# Mutational analysis of a nanobody designed against a Nocardia phosphopantetheine-binding protein

Target, a phosphopantetheine-binding protein from unclassified Nocardia (possibly a single domain of it): MTATTTKVASYITSSFARDLVGTELPGDADLHAMGIVNSLGLVRLVSWVGQEFDIPVAELDFTPDQFHTVDRIVEFIRIHTDRRP

Starting nanobody, numbered sequentially along its chain: QVQLQESGGGLVQAGGSLTLSCAVSGLTFSDNIMGWFRQAPGKEREFVAAISPTGDDAYYTDSVKGRFTISRDNAKNTVFLQMNSLKPEDTAVYYCAAIYIYYDPLTGREQMITYWGQGTQVTVSS

Here is the predicted structure of the unmutated complex.
């Protein structure tokens, strides 16, 4: 488990699913289908990712499905941070 | 044509208050998440606040919690940002955003489109 994966999963459980704090959230669990993250929650989550990982998300093209699982969010972060100078 | 027009910006002393308004036309306003973003000189545009389509739920960035309140009037197609206890670090151009999440039957996937206003300047002097 990467530090990025842990940080993302911890934010999601503490912010949207407090009853899951301290449990391992599977990286492929669909946050929208589970009812954990609704449309406003998506805006909140995208905004947090931008702030936490210094990604200009307000200026990027992406689709909601890129933020439906921890694994997809971590991949989004990797793509936009791996080649930082 | 979707149009968003911000108003209410200006110069204010630290500790003062301003109310921003954003009038929206050209889309079904009650279906959208509405938000406020800001951009200080030399910085990226950052999230400030967002409000659900019904207005029942709102989310704020940490630096404005307890000082700013987002609200909407769906009868007037208008979103507001009440800014209290203003600080010099709140100085920025403030942008209204209409965030439309919809199902695209051609792709079979949800899409997200954000419509932006032109911005209104808020300047907080010490």
């Amino acid at each position: 488990m990467t530090a990025t994966t842990t940080k993302v999963a911890s934010y999601i459980t503490s912010s949207f699913a407090r009853d899951l704090v301290g449990t391992e959230l599977p990286g492929d669990a669909d946050l929208h289908a589970m009812g954990i993250v609704n449309s406003l929650g998506l805006v909140r989550l995208v905004s947090w990712v931008g702030q936490e990982f210094d990604i200009p998300v307000a200026e990027l093209d992406f689709t909601p499905d890129q933020f439906h699982t921890v694994d997809r969010i971590v991949e989004f972060i990797r793509i936009h941070t791996d080649r930082r100078p | 044509q979707v149009q968003l027009q911000e108003s209410g910006g200006g110069l204010v002393q630290a500790g003062g208050s301003l109310t921003l308004s954003c009038a929206v036309s050209g889309l079904t306003f009650s279906d959208n998440i509405m938000g406020w973003f800001r951009q200080a000189p030399g910085k990226e545009r950052e999230f400030v606040a967002a409000i659900s389509p019904t207005g029942d739920d709102a989310y704020y960035t940490d630096s404005v919690k307890g000082r700013f309140t987002i609200s909407r009037d769906n009868a007037k197609n208008t979103v507001f940002l009440q800014m209290n206890s203003l600080k010099p670090e709140d100085t920025a151009v403030y942008y209204c955003a209409a965030i439309y999440i919809y199902y695209d039957p051609l792709t079979g996937r949800e899409q997200m489109i954000t419509y932006w206003g032109q911005g209104t300047q808020v300047t907080v002097s010490s």

However plausible they appear, all structures and binding effects described here were computed, not measured.

## 1. Q111E and M112R

The Q111E/M112R mutant, altered in CDR3, was expected to bind more strongly than the starting design and became the template. Arg112 preserved methionine's packing against target Phe62 and Pro64 and added hydrogen bonds to the Leu60 and Phe62 backbone, a plausible source of the gain. Residue 111 still only grazed the target. Binder Arg45 gained a salt bridge with target Glu59, while binder Arg109 lost one with target Asp65.

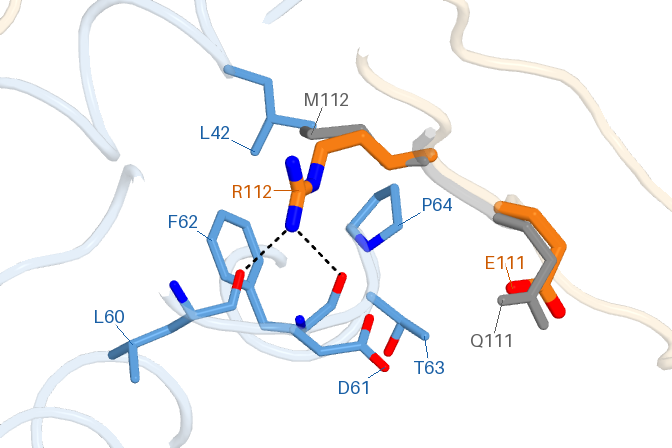
Q111E and M112R beside target Leu60, Phe62 and Pro64, with old side chains in gray, new ones in orange and target residues in blue. The close-ups each come from a single predicted structure, whose polar contacts are dashed; the description keeps to bonds found in a majority of the models.

## 2. E111K

The E111K mutant underperformed the template in predicted binding. Although residue 111 made little contact, the binder lost the Arg45 salt bridge and the hydrogen bond from Arg112 to target Phe62. A positive charge beside Arg112 may have unsettled the loop.

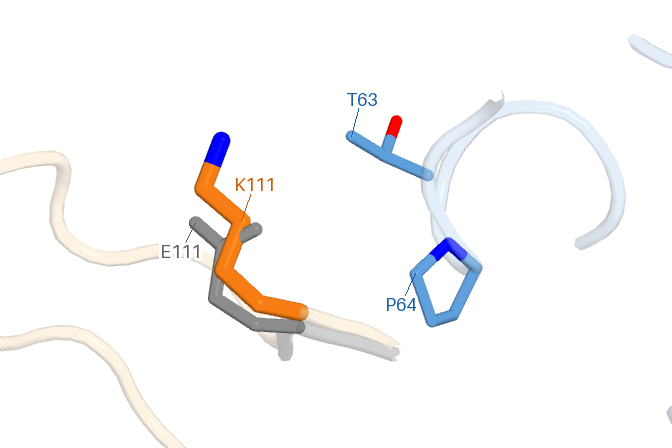
E111K with target Thr63 and Pro64.

## 3. D57E

In simulations, the CDR2 mutant D57E was predicted to bind about as favorably as the template, which was retained. The longer acidic side chain rested against target Leu40 as aspartate had. New contacts between binder Glu110 and target His32 brought no evident benefit.

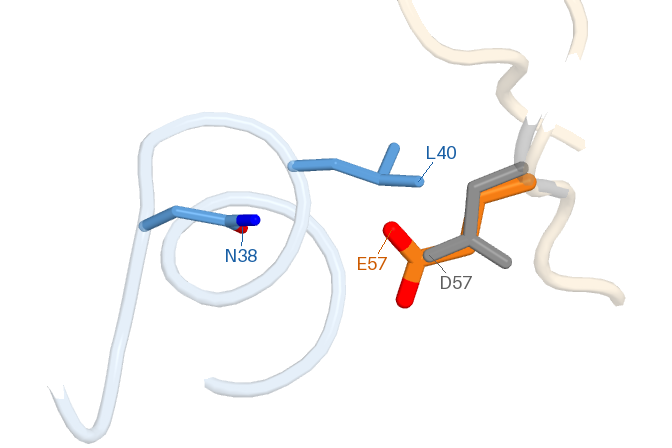
D57E with target Asn38 and Leu40.

## 4. I101L and R112I

Together, I101L and R112I were predicted to weaken binding. Leu101 kept the contact with target Ser39 and also reached Pro64, but Ile112 lost the Phe62 packing and both backbone hydrogen bonds. Since isoleucine's side chain cannot donate such bonds, R112I was the likelier cause.

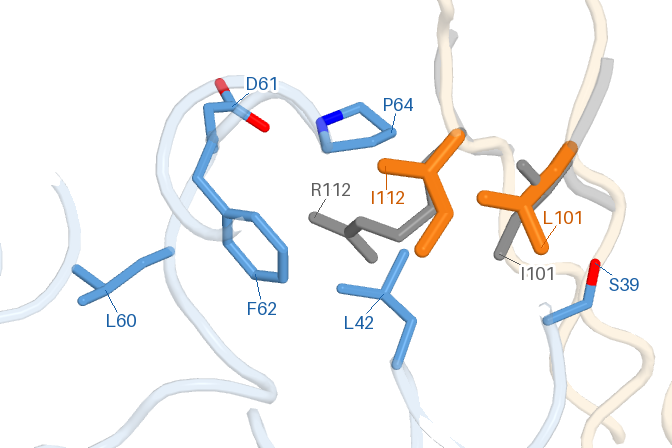
I101L and R112I with target Ser39, Leu60, Phe62 and Pro64.

## 5. D57L and E111I

The D57L/E111I mutant was expected to bind far more weakly than the template. No reliable binding mode emerged, so contacts could not explain the result. Both mutations made an acidic residue hydrophobic, one beside target Leu40 and the other at the edge of the interface.

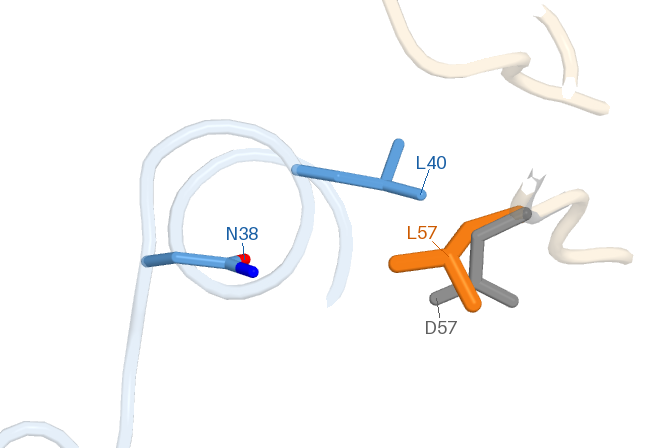
D57L, overlaid on the template's pose, with target Asn38 and Leu40.

## 6. S52D, E110H and T114I

The S52D/E110H/T114I mutant outperformed the template in modelled binding and replaced it. In CDR3, Glu110 had lain against target Pro64 alone. His110 also packed against His32 and His68, hydrogen-bonded to His32 and bonded to Asp65 through its backbone. A ring may suit this patch, although E110H was not tested alone. Asp52 in CDR2 only brushed target Leu40, and Ile114 made no lasting contact. Binder Arg45 and Ile101 gained packing, while Arg112 lost its bond to target Phe62.

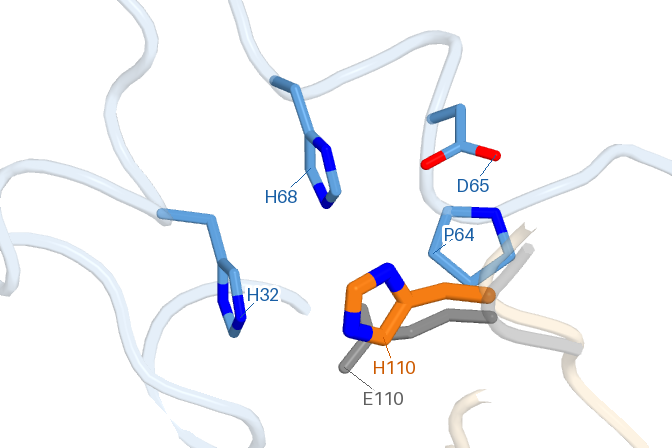
E110H with target His32, Pro64, Asp65 and His68.

## 7. I51V, Y59E and R109K

The I51V/Y59E/R109K mutant was predicted to bind less favorably than the template. Binder residues 51 and 109 remained peripheral. Tyr59 in CDR2 had packed against target Arg44, and its replacement added a salt bridge there, as did binder Asp62. However, binder Lys65 approached the like-charged Arg44, and framework Phe37 and Arg45 lost their contacts with target Ala58 and Glu59. These costs apparently outweighed the new ion pairs.

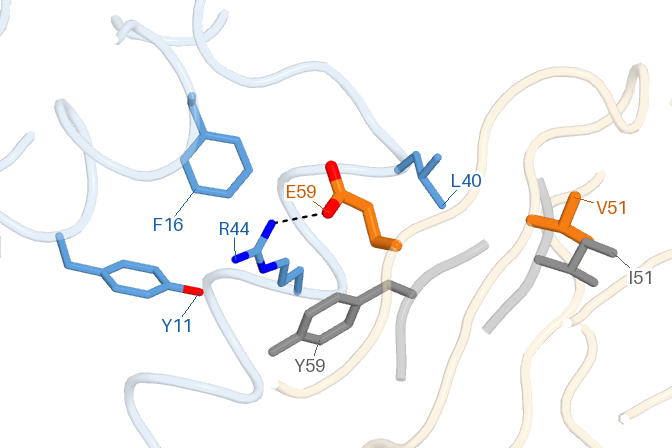
I51V and Y59E with target Leu40 and Arg44.

## 8. R112T

R112T was predicted to weaken binding greatly. Threonine scarcely reached target Phe62 and Pro64 and lost the hydrogen bond to Leu60, suggesting that it was too short. Nearby, binder His110 lost its contacts with target Asp65 and His68.

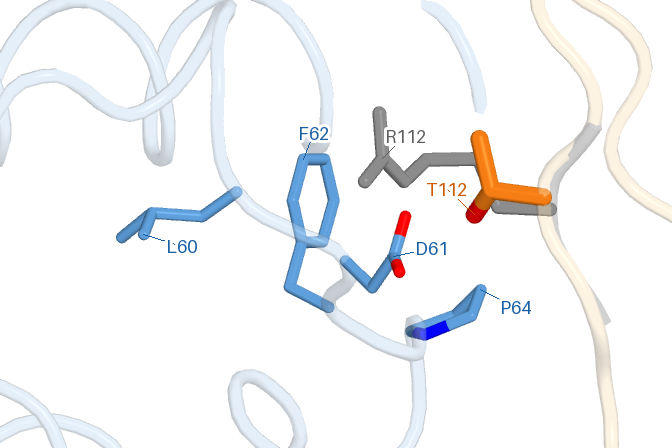
R112T with target Leu60, Phe62 and Pro64.

## 9. R112H

The R112H mutant was expected to show much weaker binding than the template. Histidine still packed against target Phe62 and Pro64, but bonded to the backbone of Phe62 instead of Leu60. Binder Arg45 also lost packing against target Glu59. A backbone hydrogen bond alone thus seemed insufficient, and arginine's reach or charge probably mattered.

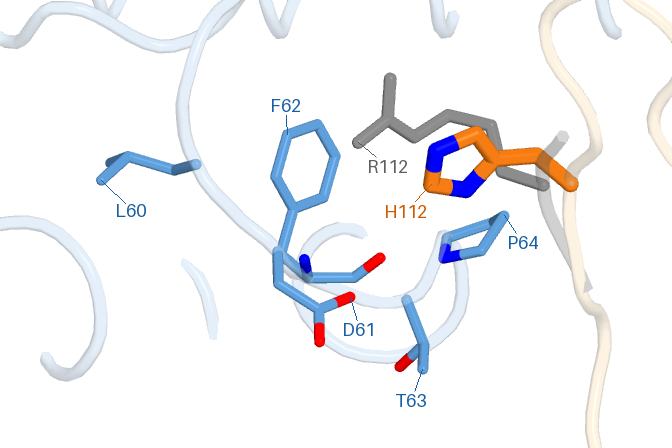
R112H with target Leu60, Phe62 and Pro64.

## 10. I33M and D57F

Predicted binding of the I33M/D57F mutant fell far short of the template's, and the nanobody shifted on the target. Residue 33 in CDR1 left target Ser39, Leu40 and Val43 for Ser47 and Ala58, while Phe57 moved from Leu40 to Tyr11, Ser47, Trp48 and Gln51. The Arg45 salt bridge was lost. Either bulkier or longer side chain could have disturbed the original fit.

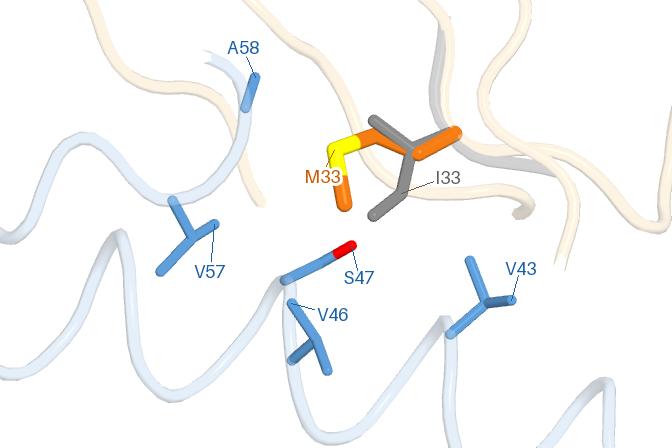
I33M with target Val43, Ser47 and Ala58, the earlier binder being overlaid on the new pose.

## 11. D52N, D57E and H110W

In simulations, the D52N/D57E/H110W mutant was computed to bind about as well as the template and was not adopted. Asn52 and Glu57 both lay against target Leu40. Trp110 covered target His32, Pro64 and His68 without histidine's hydrogen bonds, and Arg112 regained its bond to target Phe62. Ring packing may therefore have sufficed at position 110.

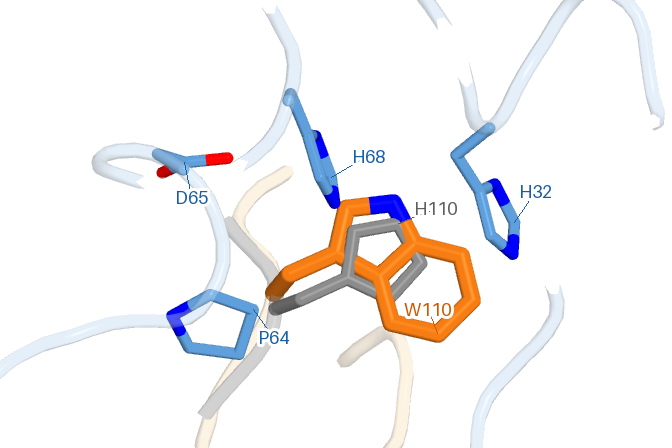
H110W with target His32, Pro64, Asp65 and His68.

## 12. D52W and H110Y

Combining D52W with H110Y was predicted to weaken binding severely, and the complex could not be modelled with confidence. Because position 110 had accepted a larger ring, bulky tryptophan at position 52, near target Leu40, was the more likely culprit, but neither mutation was isolated.

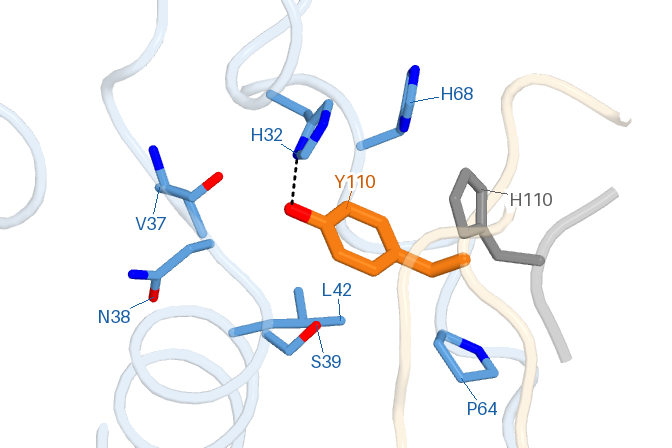
H110Y with target His32, Pro64 and His68.

## 13. H110W and R112M

The H110W/R112M mutant was expected to bind more weakly than the template. Trp110 packed broadly and kept the backbone bond to target Asp65, though not the bond to His32. Met112 retained its packing but could not hydrogen-bond to target Leu60, and the Arg45 salt bridge disappeared. Given mutant 11, removing arginine was the more probable cause.

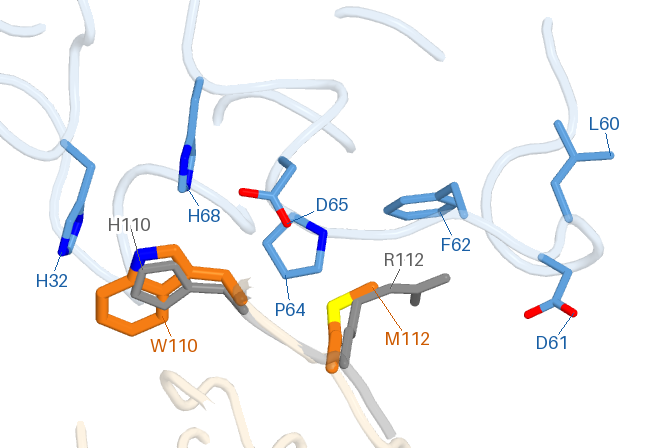
H110W and R112M with target His32, Leu60, Phe62, Pro64 and His68.

## 14. A58W, Y59E and H110I

The A58W/Y59E/H110I mutant greatly underperformed the template in computed binding and yielded no dependable pose. It enlarged a small CDR2 residue near target Leu40 and removed the rings facing target Arg44 and His32. The contribution of each mutation could not be separated.

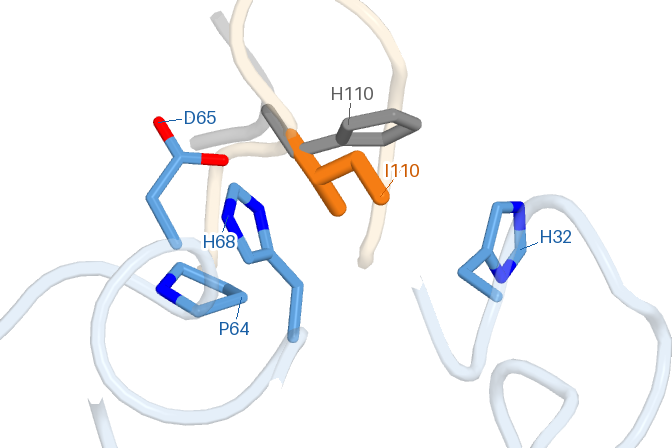
H110I with target His32, Pro64, Asp65 and His68.

## 15. D57N

The D57N mutant was predicted to bind far less favorably than the template, and simulations gave no well-defined pose. Asparagine is nearly the same size as aspartate, and glutamate had been tolerated, so negative charge appeared important here. The template's contact with target Leu40 did not explain why.

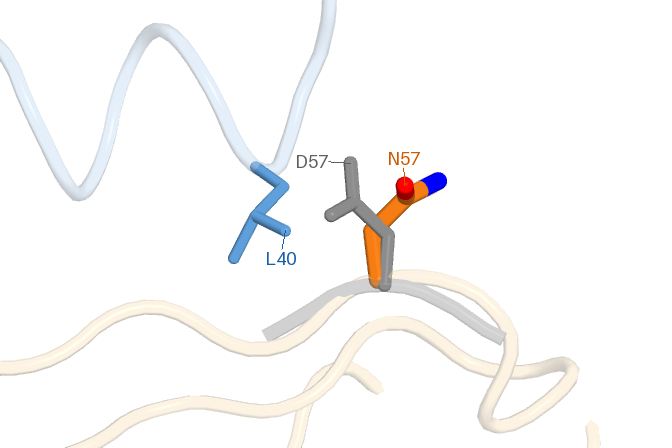
D57N, overlaid on the template's pose, with target Leu40.

## 16. H110W, E111Q and R112M

Together, H110W, E111Q and R112M were predicted to weaken binding. Trp110 packed as in mutant 13, and Gln111 remained marginal. Met112 again lacked the hydrogen bond to target Leu60, and binder Arg45 and Ile101 lost some packing. Neutralizing residue 111 evidently did not compensate.

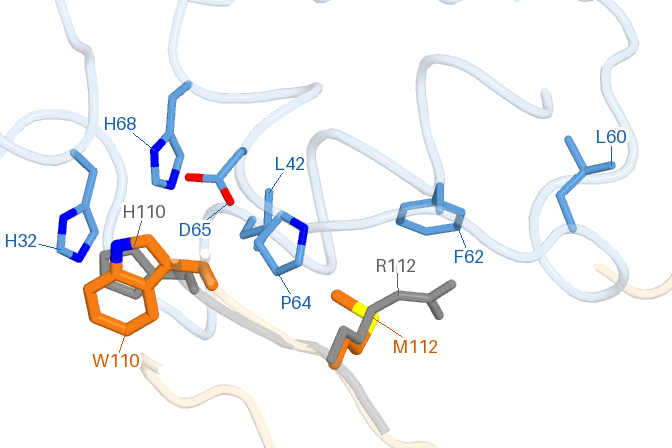
H110W and R112M with target His32, Leu60, Phe62, Pro64 and Asp65.

## 17. P53L

The P53L mutant was expected to bind more strongly than the template and took its place. Contacts did not account for this: neither residue steadily touched the target, and binder Ile101 lost its packing against target Leu42 and Pro64. Removing proline's backbone constraint may have let CDR2 settle more favorably.

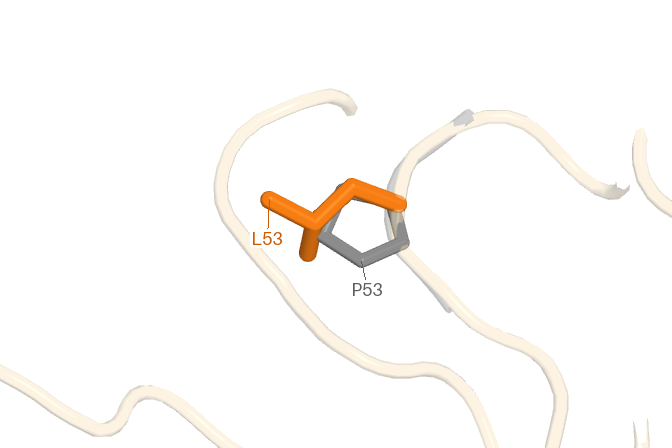
P53L, with no target residue close enough to be drawn.

## 18. I99V and E111P

Modelled binding of the I99V/E111P mutant was far poorer than the template's, and no credible complex was obtained. Valine shortened a CDR3 side chain that had packed against target Val43, while proline restricted the backbone between His110 and Arg112. Either could have been responsible.

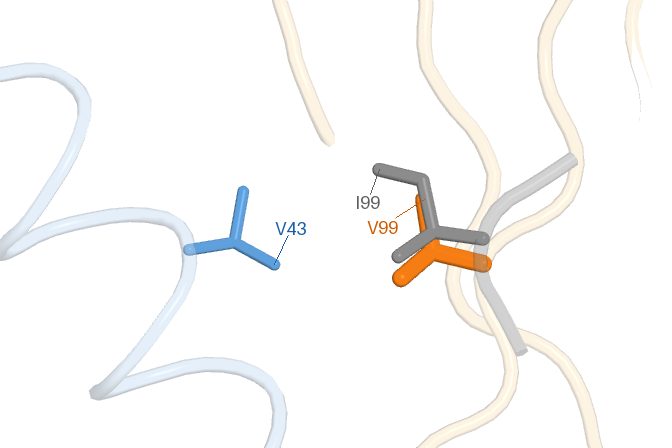
I99V with target Val43.

## 19. Y59N

In simulations, the Y59N mutant was computed to bind much less favorably than the template. Asn59 touched target Arg44 and Leu40, but framework Phe37, Arg45 and Thr61 lost interactions with target Ala58, Glu59 and Gln51, respectively. Like charges also drew together, including binder Lys65 and target Arg44. Similar changes in mutant 7 suggested that the tyrosine ring helped to position the framework.

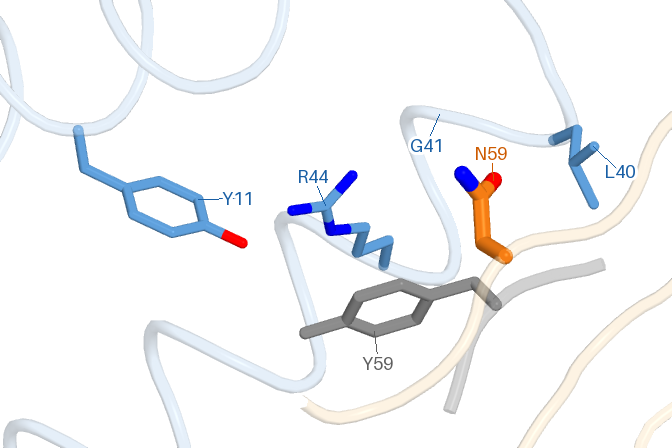
Y59N with target Leu40 and Arg44.

## The resulting design and the target's preferences

The best design was mutant 17, carrying S52D, P53L, E110H, Q111E, M112R and T114I. It had a confidently modelled interface and was predicted to bind far better than the starting nanobody.

Final sequence: QVQLQESGGGLVQAGGSLTLSCAVSGLTFSDNIMGWFRQAPGKEREFVAAIDLTGDDAYYTDSVKGRFTISRDNAKNTVFLQMNSLKPEDTAVYYCAAIYIYYDPLTGRHERIIYWGQGTQVTVSS

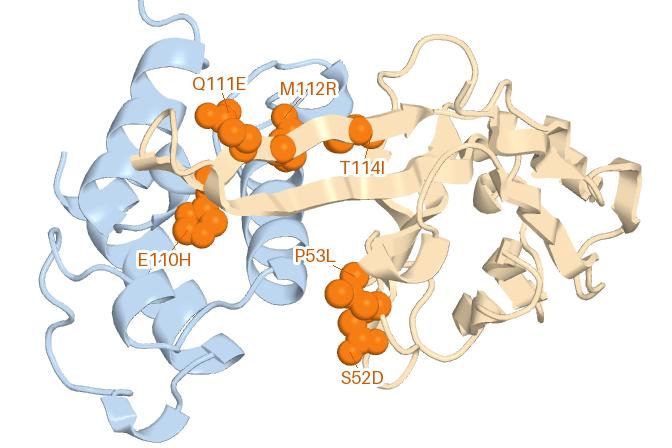
The final complex, with the target in pale blue, the binder in pale orange and side chains that differ from the start as orange spheres.

In CDR3, the predictions favored arginine at position 112, lying across target Phe62 and Pro64 and bonding to the Leu60 backbone. Position 110 suited histidine, or possibly tryptophan, against target Pro64 and His68, and position 111 preferred glutamate to lysine. Binder Ile33, Ile99 and Ile101 covered the helical surface at target Ser39, Leu40 and Val43, although none was varied alone.

In CDR2, the predictions favored an acidic residue at position 57 beside target Leu40, tyrosine at 59 against target Arg44, and leucine over proline at 53. The framework completed the interface, with Phe47 against target Val43 and Ser47, Phe37 and Trp116 against Ala58, Thr61 bonded to Gln51, and Arg45 paired with Glu59.

The predictions argued against replacing Arg112, neutralizing Asp57 or removing the Tyr59 ring. Less certainly, they disfavored tryptophan at binder positions 52 and 58, and mutations that gained a local contact at the expense of the framework's hold.